Student: The target is a gamma-glutamylcyclotransferase family protein from Microbacteriaceae: MVAQNGRTGPSNVPVFSYGSLAREEFQRSFFGRLVPAAPARLRGFRVQRVPIAAEDLLPTDREPFRWIALATAESDATVAGFVVRLSMEQLMRVDEFEAPDYRRRRVRIDDGSWVWLYLPSTG

The starting design is a 68-residue minibinder: QEPEPEAEERLYRFQRQFEGLQSFLAMLLAMRDSMSPETFADIMSQLLRKFKRLFKEFEKFFEENFAQ

Co-folded model of the target and the binder:
Amino acid sequence: MVAQNGRTGPSNVPVFSYGSLAREEFQRSFFGRLVPAAPARLRGFRVQRVPIAAEDLLPTDREPFRWIALATAESDATVAGFVVRLSMEQLMRVDEFEAPDYRRRRVRIDDGSWVWLYLPSTG
Amino acid sequence: QEPEPEAEERLYRFQRQFEGLQSFLAMLLAMRDSMSPETFADIMSQLLRKFKRLFKEFEKFFEENFAQ
């Protein structure tokens, strides 16, 4: 395990991730360190296929769509993932990385707590 | 064209975003040997897609604010 500072910054901003932000390799390459993470479930969302426009496809895309968690009327639908805890500086870097296609909204996870989740911008 | 406070702020944000992606690329390359080829390709694809999107947004911004 790569050594990390046992101290986090003064902010512990909770962000739910079902993808890259929860992956250790992403955290190390994006933040330069690991961040605290704990398993969690998000209710009322379902991972769905969203097409990639042909002009946006990359040679490394294995399929012509991406899997994105979106709100659904199915009240028992869930998405498994992690709550990661970011400093405000780290959160701002994620905001800049996800813009303009995604922005964060507050959502409630299965333990009743409120966390951030990056969702497609609706325009 | 006169500089607008909003346009100047958007330029600064573009600069920060490009610097962030460049830093991400540098770290990803430094860590290449510590991950599987599949994981490296996956993260690199995410980075490449963000570069592509950011260039497209910057081009649009430039055309709207500085091209005649």

What is the site like?

Tutor: The binder's two helices cover target F26, F30 and F97, amid many charged residues, including E25, D56, D61, E96 and D101. Every structure and outcome here is computed, not measured.

Student: Is L21A+M31T+I43H+R49K predicted to improve binding, or to be a liability?

Tutor: A large liability. Binder A21 hardly reaches target F97, and H43 loses the isoleucine's packing against target E25 and F26. K49 trades a salt bridge to target D61 for bridges to D56 and D101. The binder shifts, and no single mutation can be blamed.

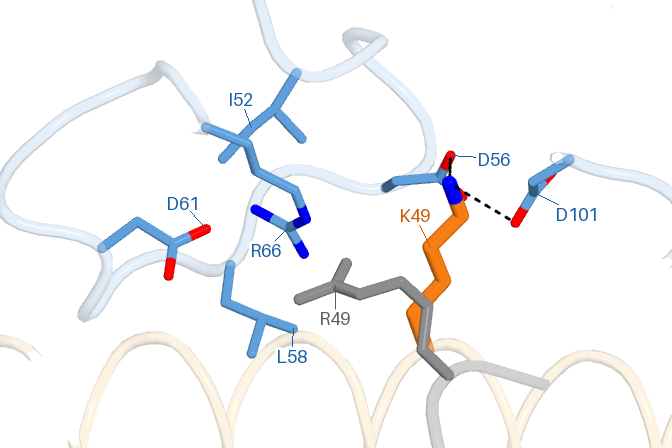
R49K, with the old side chain gray, the new one orange, and target residues, including D56, D61 and D101, blue. These views use one predicted model apiece and draw its polar contacts as dashes; only those that persist from model to model count as bonds in the text.

Student: What does F24V+L28M+L48W+K52G do to the modelled strength of the complex?

Tutor: It weakens it greatly, leaving no reliable placement. Binder F24 originally packs against target F26, S29, F30 and F97. Valine may be too small for that, though glycine could also destabilize the second helix.

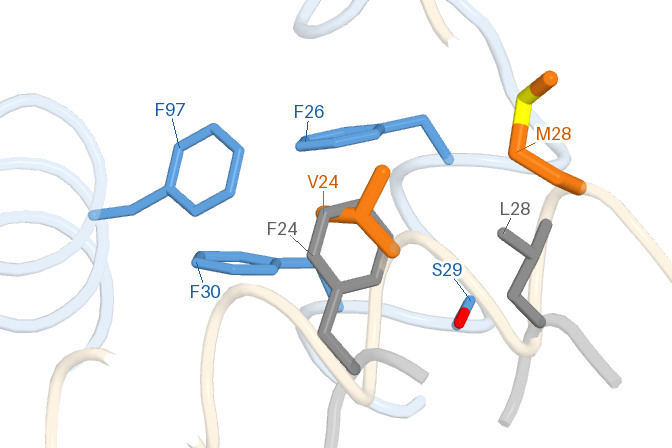
F24V+L28M beside target F26, S29, F30 and F97.

Student: Is G20I expected to be deleterious to binding?

Tutor: No, it is highly advantageous and becomes the incumbent, our best design so far. Glycine in the first helix only grazes target R93, whereas isoleucine packs against F30, R93 and E96. It probably fills empty space, and binder R13 also gains a salt bridge to target E96.

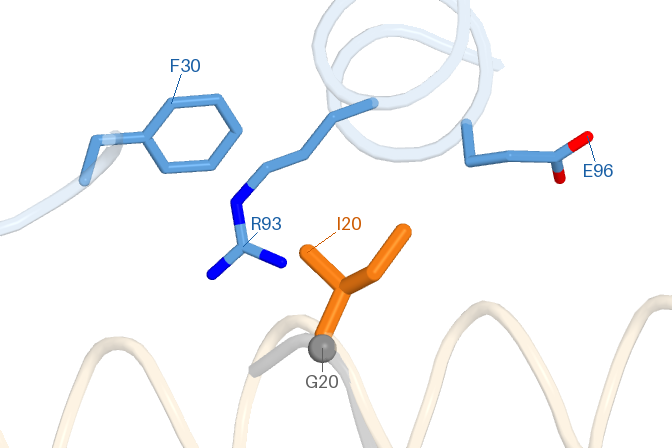
G20I beside target F30, R93 and E96.

Student: What is the predicted consequence of I43H alone?

Tutor: Decline, and a steep one, with no dependable pose. Binder I43, in the second helix, rests on target E25 and F26. A polar ring probably suits that spot poorly, which may also help explain the first variant.

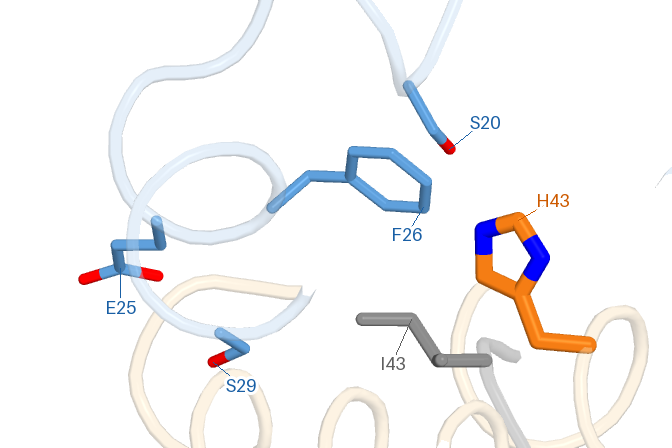
I43H beside target E25 and F26.

Student: Does I20Q+I43L+R49M+R53Y retain, exceed or fall short of the incumbent's computed binding?

Tutor: It falls far short. Binder Q20 still touches target F30 and R93, and L43 keeps the isoleucine's partners. But M49 and Y53 give up salt bridges to target D61 and D101. Removing positive charge beside acidic loops is a plausible, unisolated cause.

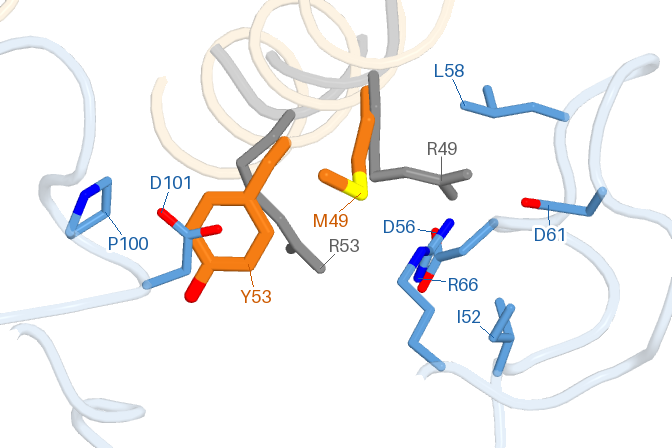
R49M+R53Y beside target D56, D61, P100 and D101.

Student: Is T39I+R53K+E57D+F58A predicted to hold the target as well as before?

Tutor: Yes, about as well, so the incumbent stays. Binder K53 preserves the salt bridge to target D101, and I39 replaces a hydrogen bond to target R23 with packing. The shorter D57 withdraws from target P100, while position 58 has no steady contact either way.

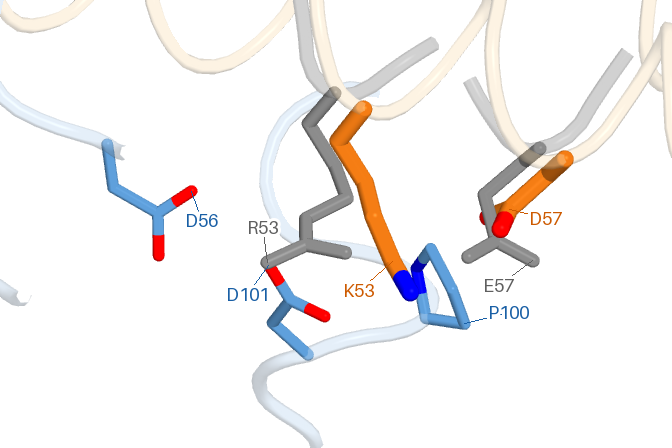
R53K+E57D beside target P100 and D101.

Student: Does M35A+K50M+K52Y+E57S help or hurt predicted binding?

Tutor: It hurts badly, and the pose moves. Binder M50 loses the lysine's salt bridge to target E98, and Y52 loses hydrogen bonds to the backbone of target E55 and L57. The smaller A35 and S57 give up packing on target E25 and P100, respectively. Any of these could contribute.

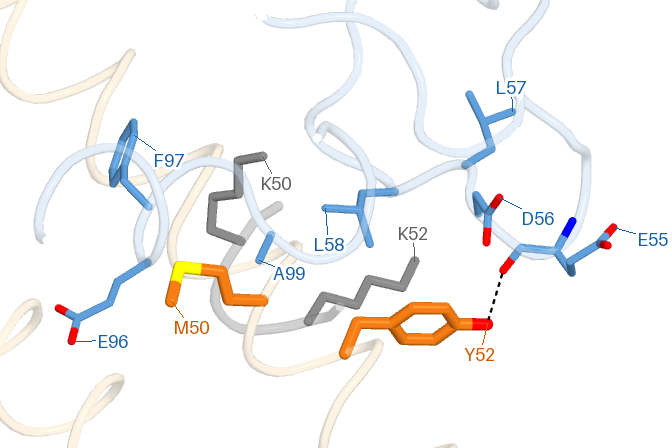
K50M+K52Y beside target E55, L57, L58 and F97.

Student: How does Q46I affect the complex's computed strength?

Tutor: Not notably. Binder position 46 exchanges a hydrogen bond to target S20 for packing against F26 and F97. The gain and loss may cancel.

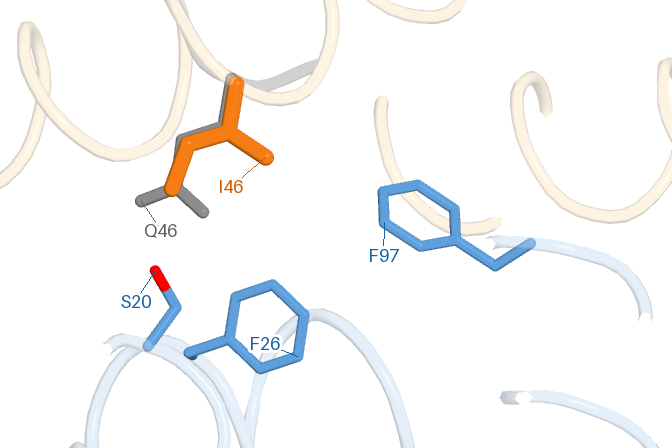
Q46I beside target S20, F26 and F97.

Student: Is L28H predicted to be harmful?

Tutor: No, it is neutral. Histidine keeps the leucine's packing on target S29 and adds a hydrogen bond to it, while binder M31 loses contact with that serine. An extra hydrogen bond need not bring a net gain.

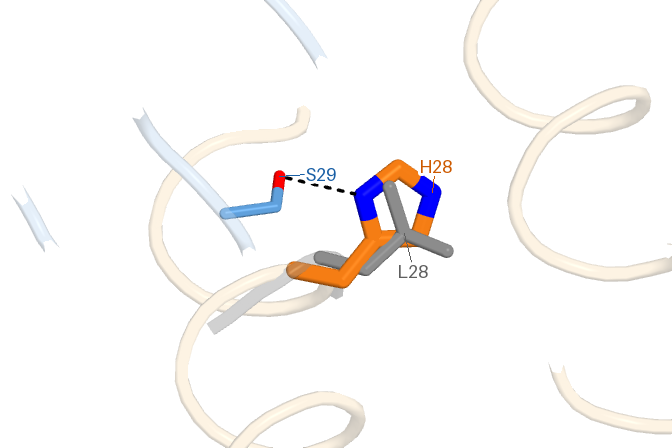
L28H beside target S29.

Student: Can you sum up the expected effect of I20F+M35T+K50R+E57R?

Tutor: A sharp decline. Binder F20 reaches target F97 as well as the isoleucine's partners, but R13 and Q17 lose polar links to target E96. Binder T35 leaves target E25, and R50 sits near the like charge of target R66. Crowding or repulsion could be responsible.

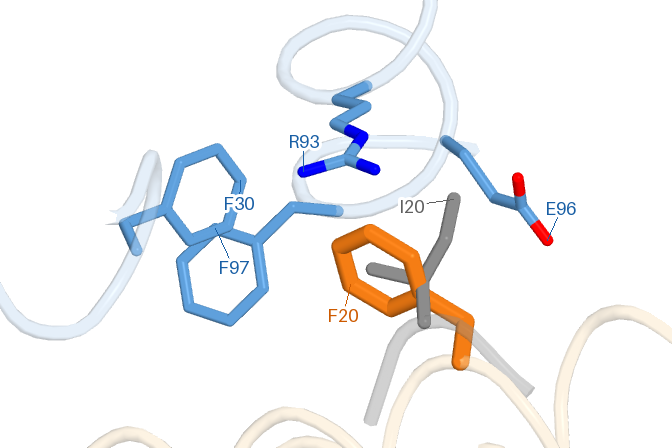
I20F beside target F30, R93, E96 and F97.

Student: Where does L28I+K50R+K56R+E57D stand against the incumbent in predicted binding?

Tutor: Far below it. Binder R50 keeps the contacts with target F97 and E98, and R56 gains a salt bridge to target D56. However, I28 and D57 pack less, and binder R13 loses target E96. All three variants replacing binder K50 fare badly, making it a suspect, though it never changes alone.

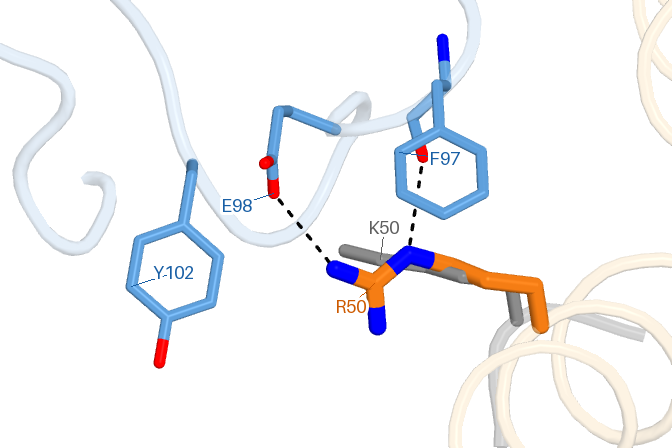
K50R beside target F97, E98 and Y102.

Student: Does the modelled grip hold up with M31L?

Tutor: Yes, about equally well. Leucine, late in the first helix, keeps the methionine's packing on target R28 and loses that on S29, which appears dispensable.

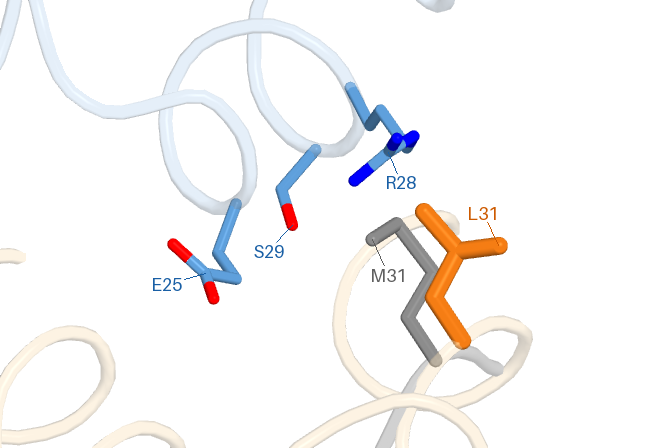
M31L beside target E25, R28 and S29.

Student: Is S23D+T39I+Q46I+R53K a predicted benefit or a liability?

Tutor: Neither. Binder positions 23, 39 and 46 lose hydrogen bonds to target R93, R23 and S20, respectively. Meanwhile, binder I46 packs on target F97, K53 keeps its bridge to target D101, and D42 gains one to target R62. These may compensate.

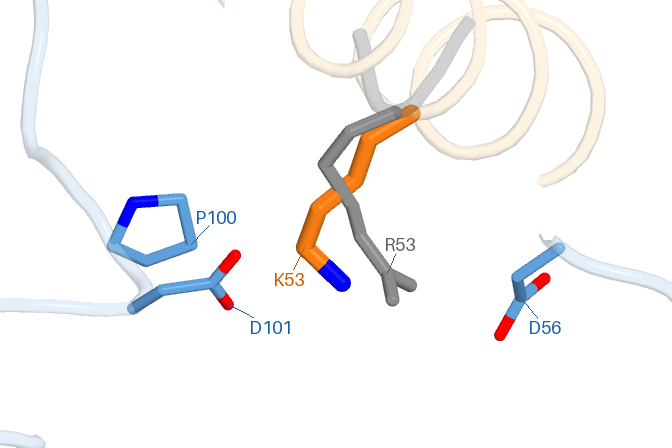
R53K beside target D56, P100 and D101.

Student: What does M27N+L28H+M31L+Q46I do to the expected strength of the complex?

Tutor: It strengthens it, and this variant becomes the incumbent. Binder N27 and H28 keep their predecessors' packing on target S29 and add hydrogen bonds to it, N27 through the serine's backbone. L31 packs on target R28 and S29, and I46 on target F26. Three of these mutations are neutral alone, but M27N is never isolated, so the credit belongs to the combination.

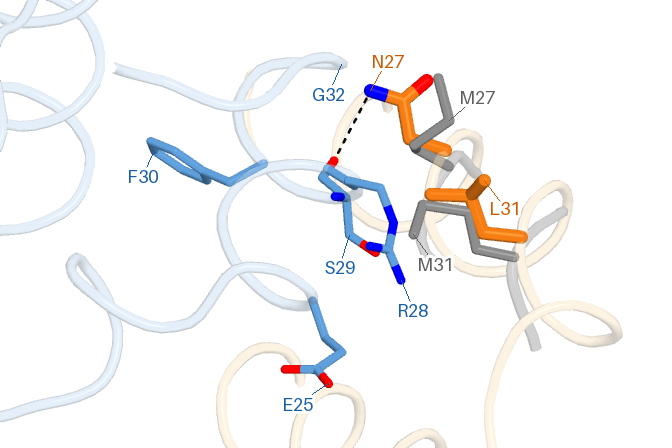
M27N+M31L beside target R28, S29 and F30.

Student: Is R53K alone deleterious to computed binding?

Tutor: No, it is neutral. Lysine loses the arginine's packing on target D101 but keeps the salt bridge, suggesting that charge matters more than shape here.

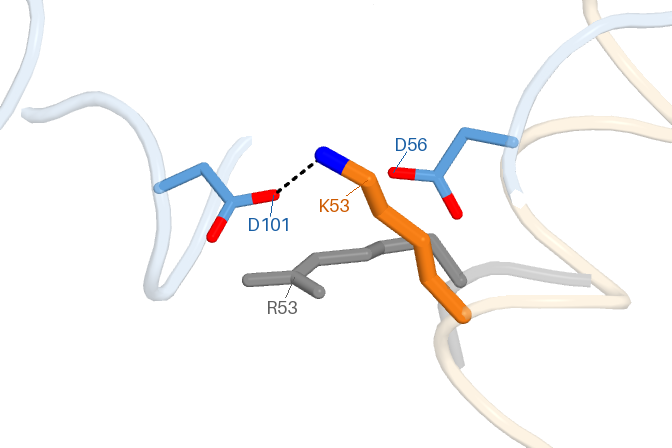
R53K beside target D56 and D101.

Student: What effect is predicted for S45T?

Tutor: None. Threonine retains the serine's hydrogen bond to target T60, and its extra methyl group comes with added packing there but no clear benefit.

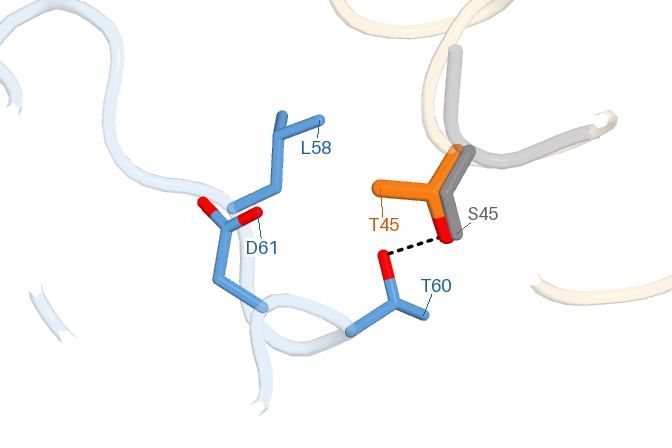
S45T beside target L58, T60 and D61.

Student: Does R13K+Q17R+F24W+R53K match, beat or trail the incumbent's modelled binding?

Tutor: It trails by a long way. Binder K13 loses the salt bridge to target E96, and R17 loses hydrogen bonds to the backbone of target E96 and A99. W24 keeps the phenylalanine's partners and hydrogen-bonds to target S29, while binder H28 loses that serine. Since R53K is neutral alone, suspicion falls on the first helix.

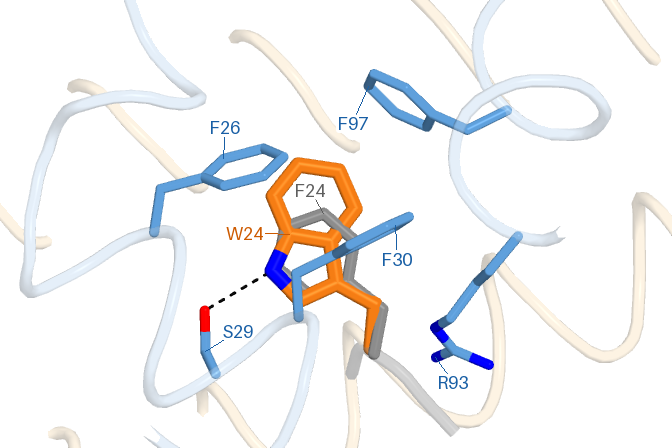
F24W beside target F26, S29, F30 and F97.

Student: With E8I, is the binder expected to hold on as well as before?

Tutor: Yes, just as well. Neither side chain, early in the first helix, makes steady contact with the target.

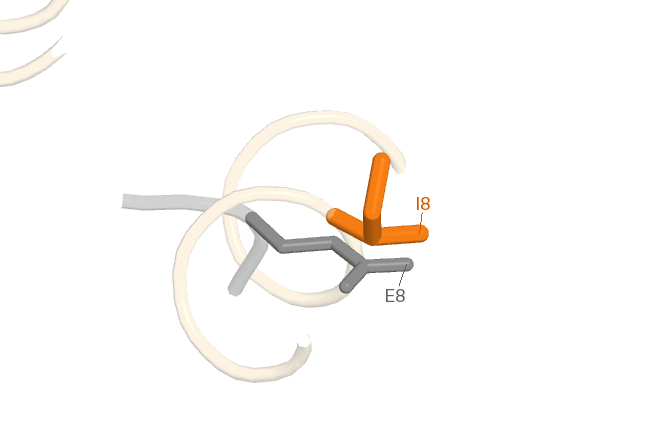
E8I, with no target residue close enough to be drawn.

Student: Which design is best overall?

Tutor: The one carrying G20I+M27N+L28H+M31L+Q46I, whose confidently modelled interface is predicted to bind far better than the start: QEPEPEAEERLYRFQRQFEILQSFLANHLALRDSMSPETFADIMSILLRKFKRLFKEFEKFFEENFAQ

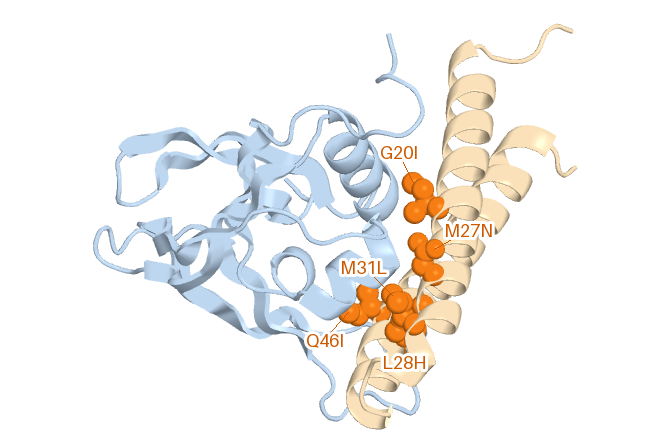
The final complex, with the target pale blue, the binder pale orange and the side chains that differ from the start as orange spheres.

Student: So what does this target want from a binder?

Tutor: The predictions favor hydrophobic packing on its phenylalanines, from binder I20, L21, F24, I43 and I46. Isoleucine in place of glycine at 20 is the clearest gain. Around target S29, they favor the polar binder residues N27 and H28, as a set with L31 and I46.

They also favor keeping binder R13 and Q17 against target E96, and positive side chains facing the acidic loops: binder R49, K50, K52 and either arginine or lysine at 53. Binder positions 8, 39, 45 and 58 tolerate the changes tried.

The clearest thing to avoid is histidine at binder position 43. Replacing binder F24, R49 or K50, even with similar residues, always accompanies a large predicted loss, although that evidence comes only from combined mutations.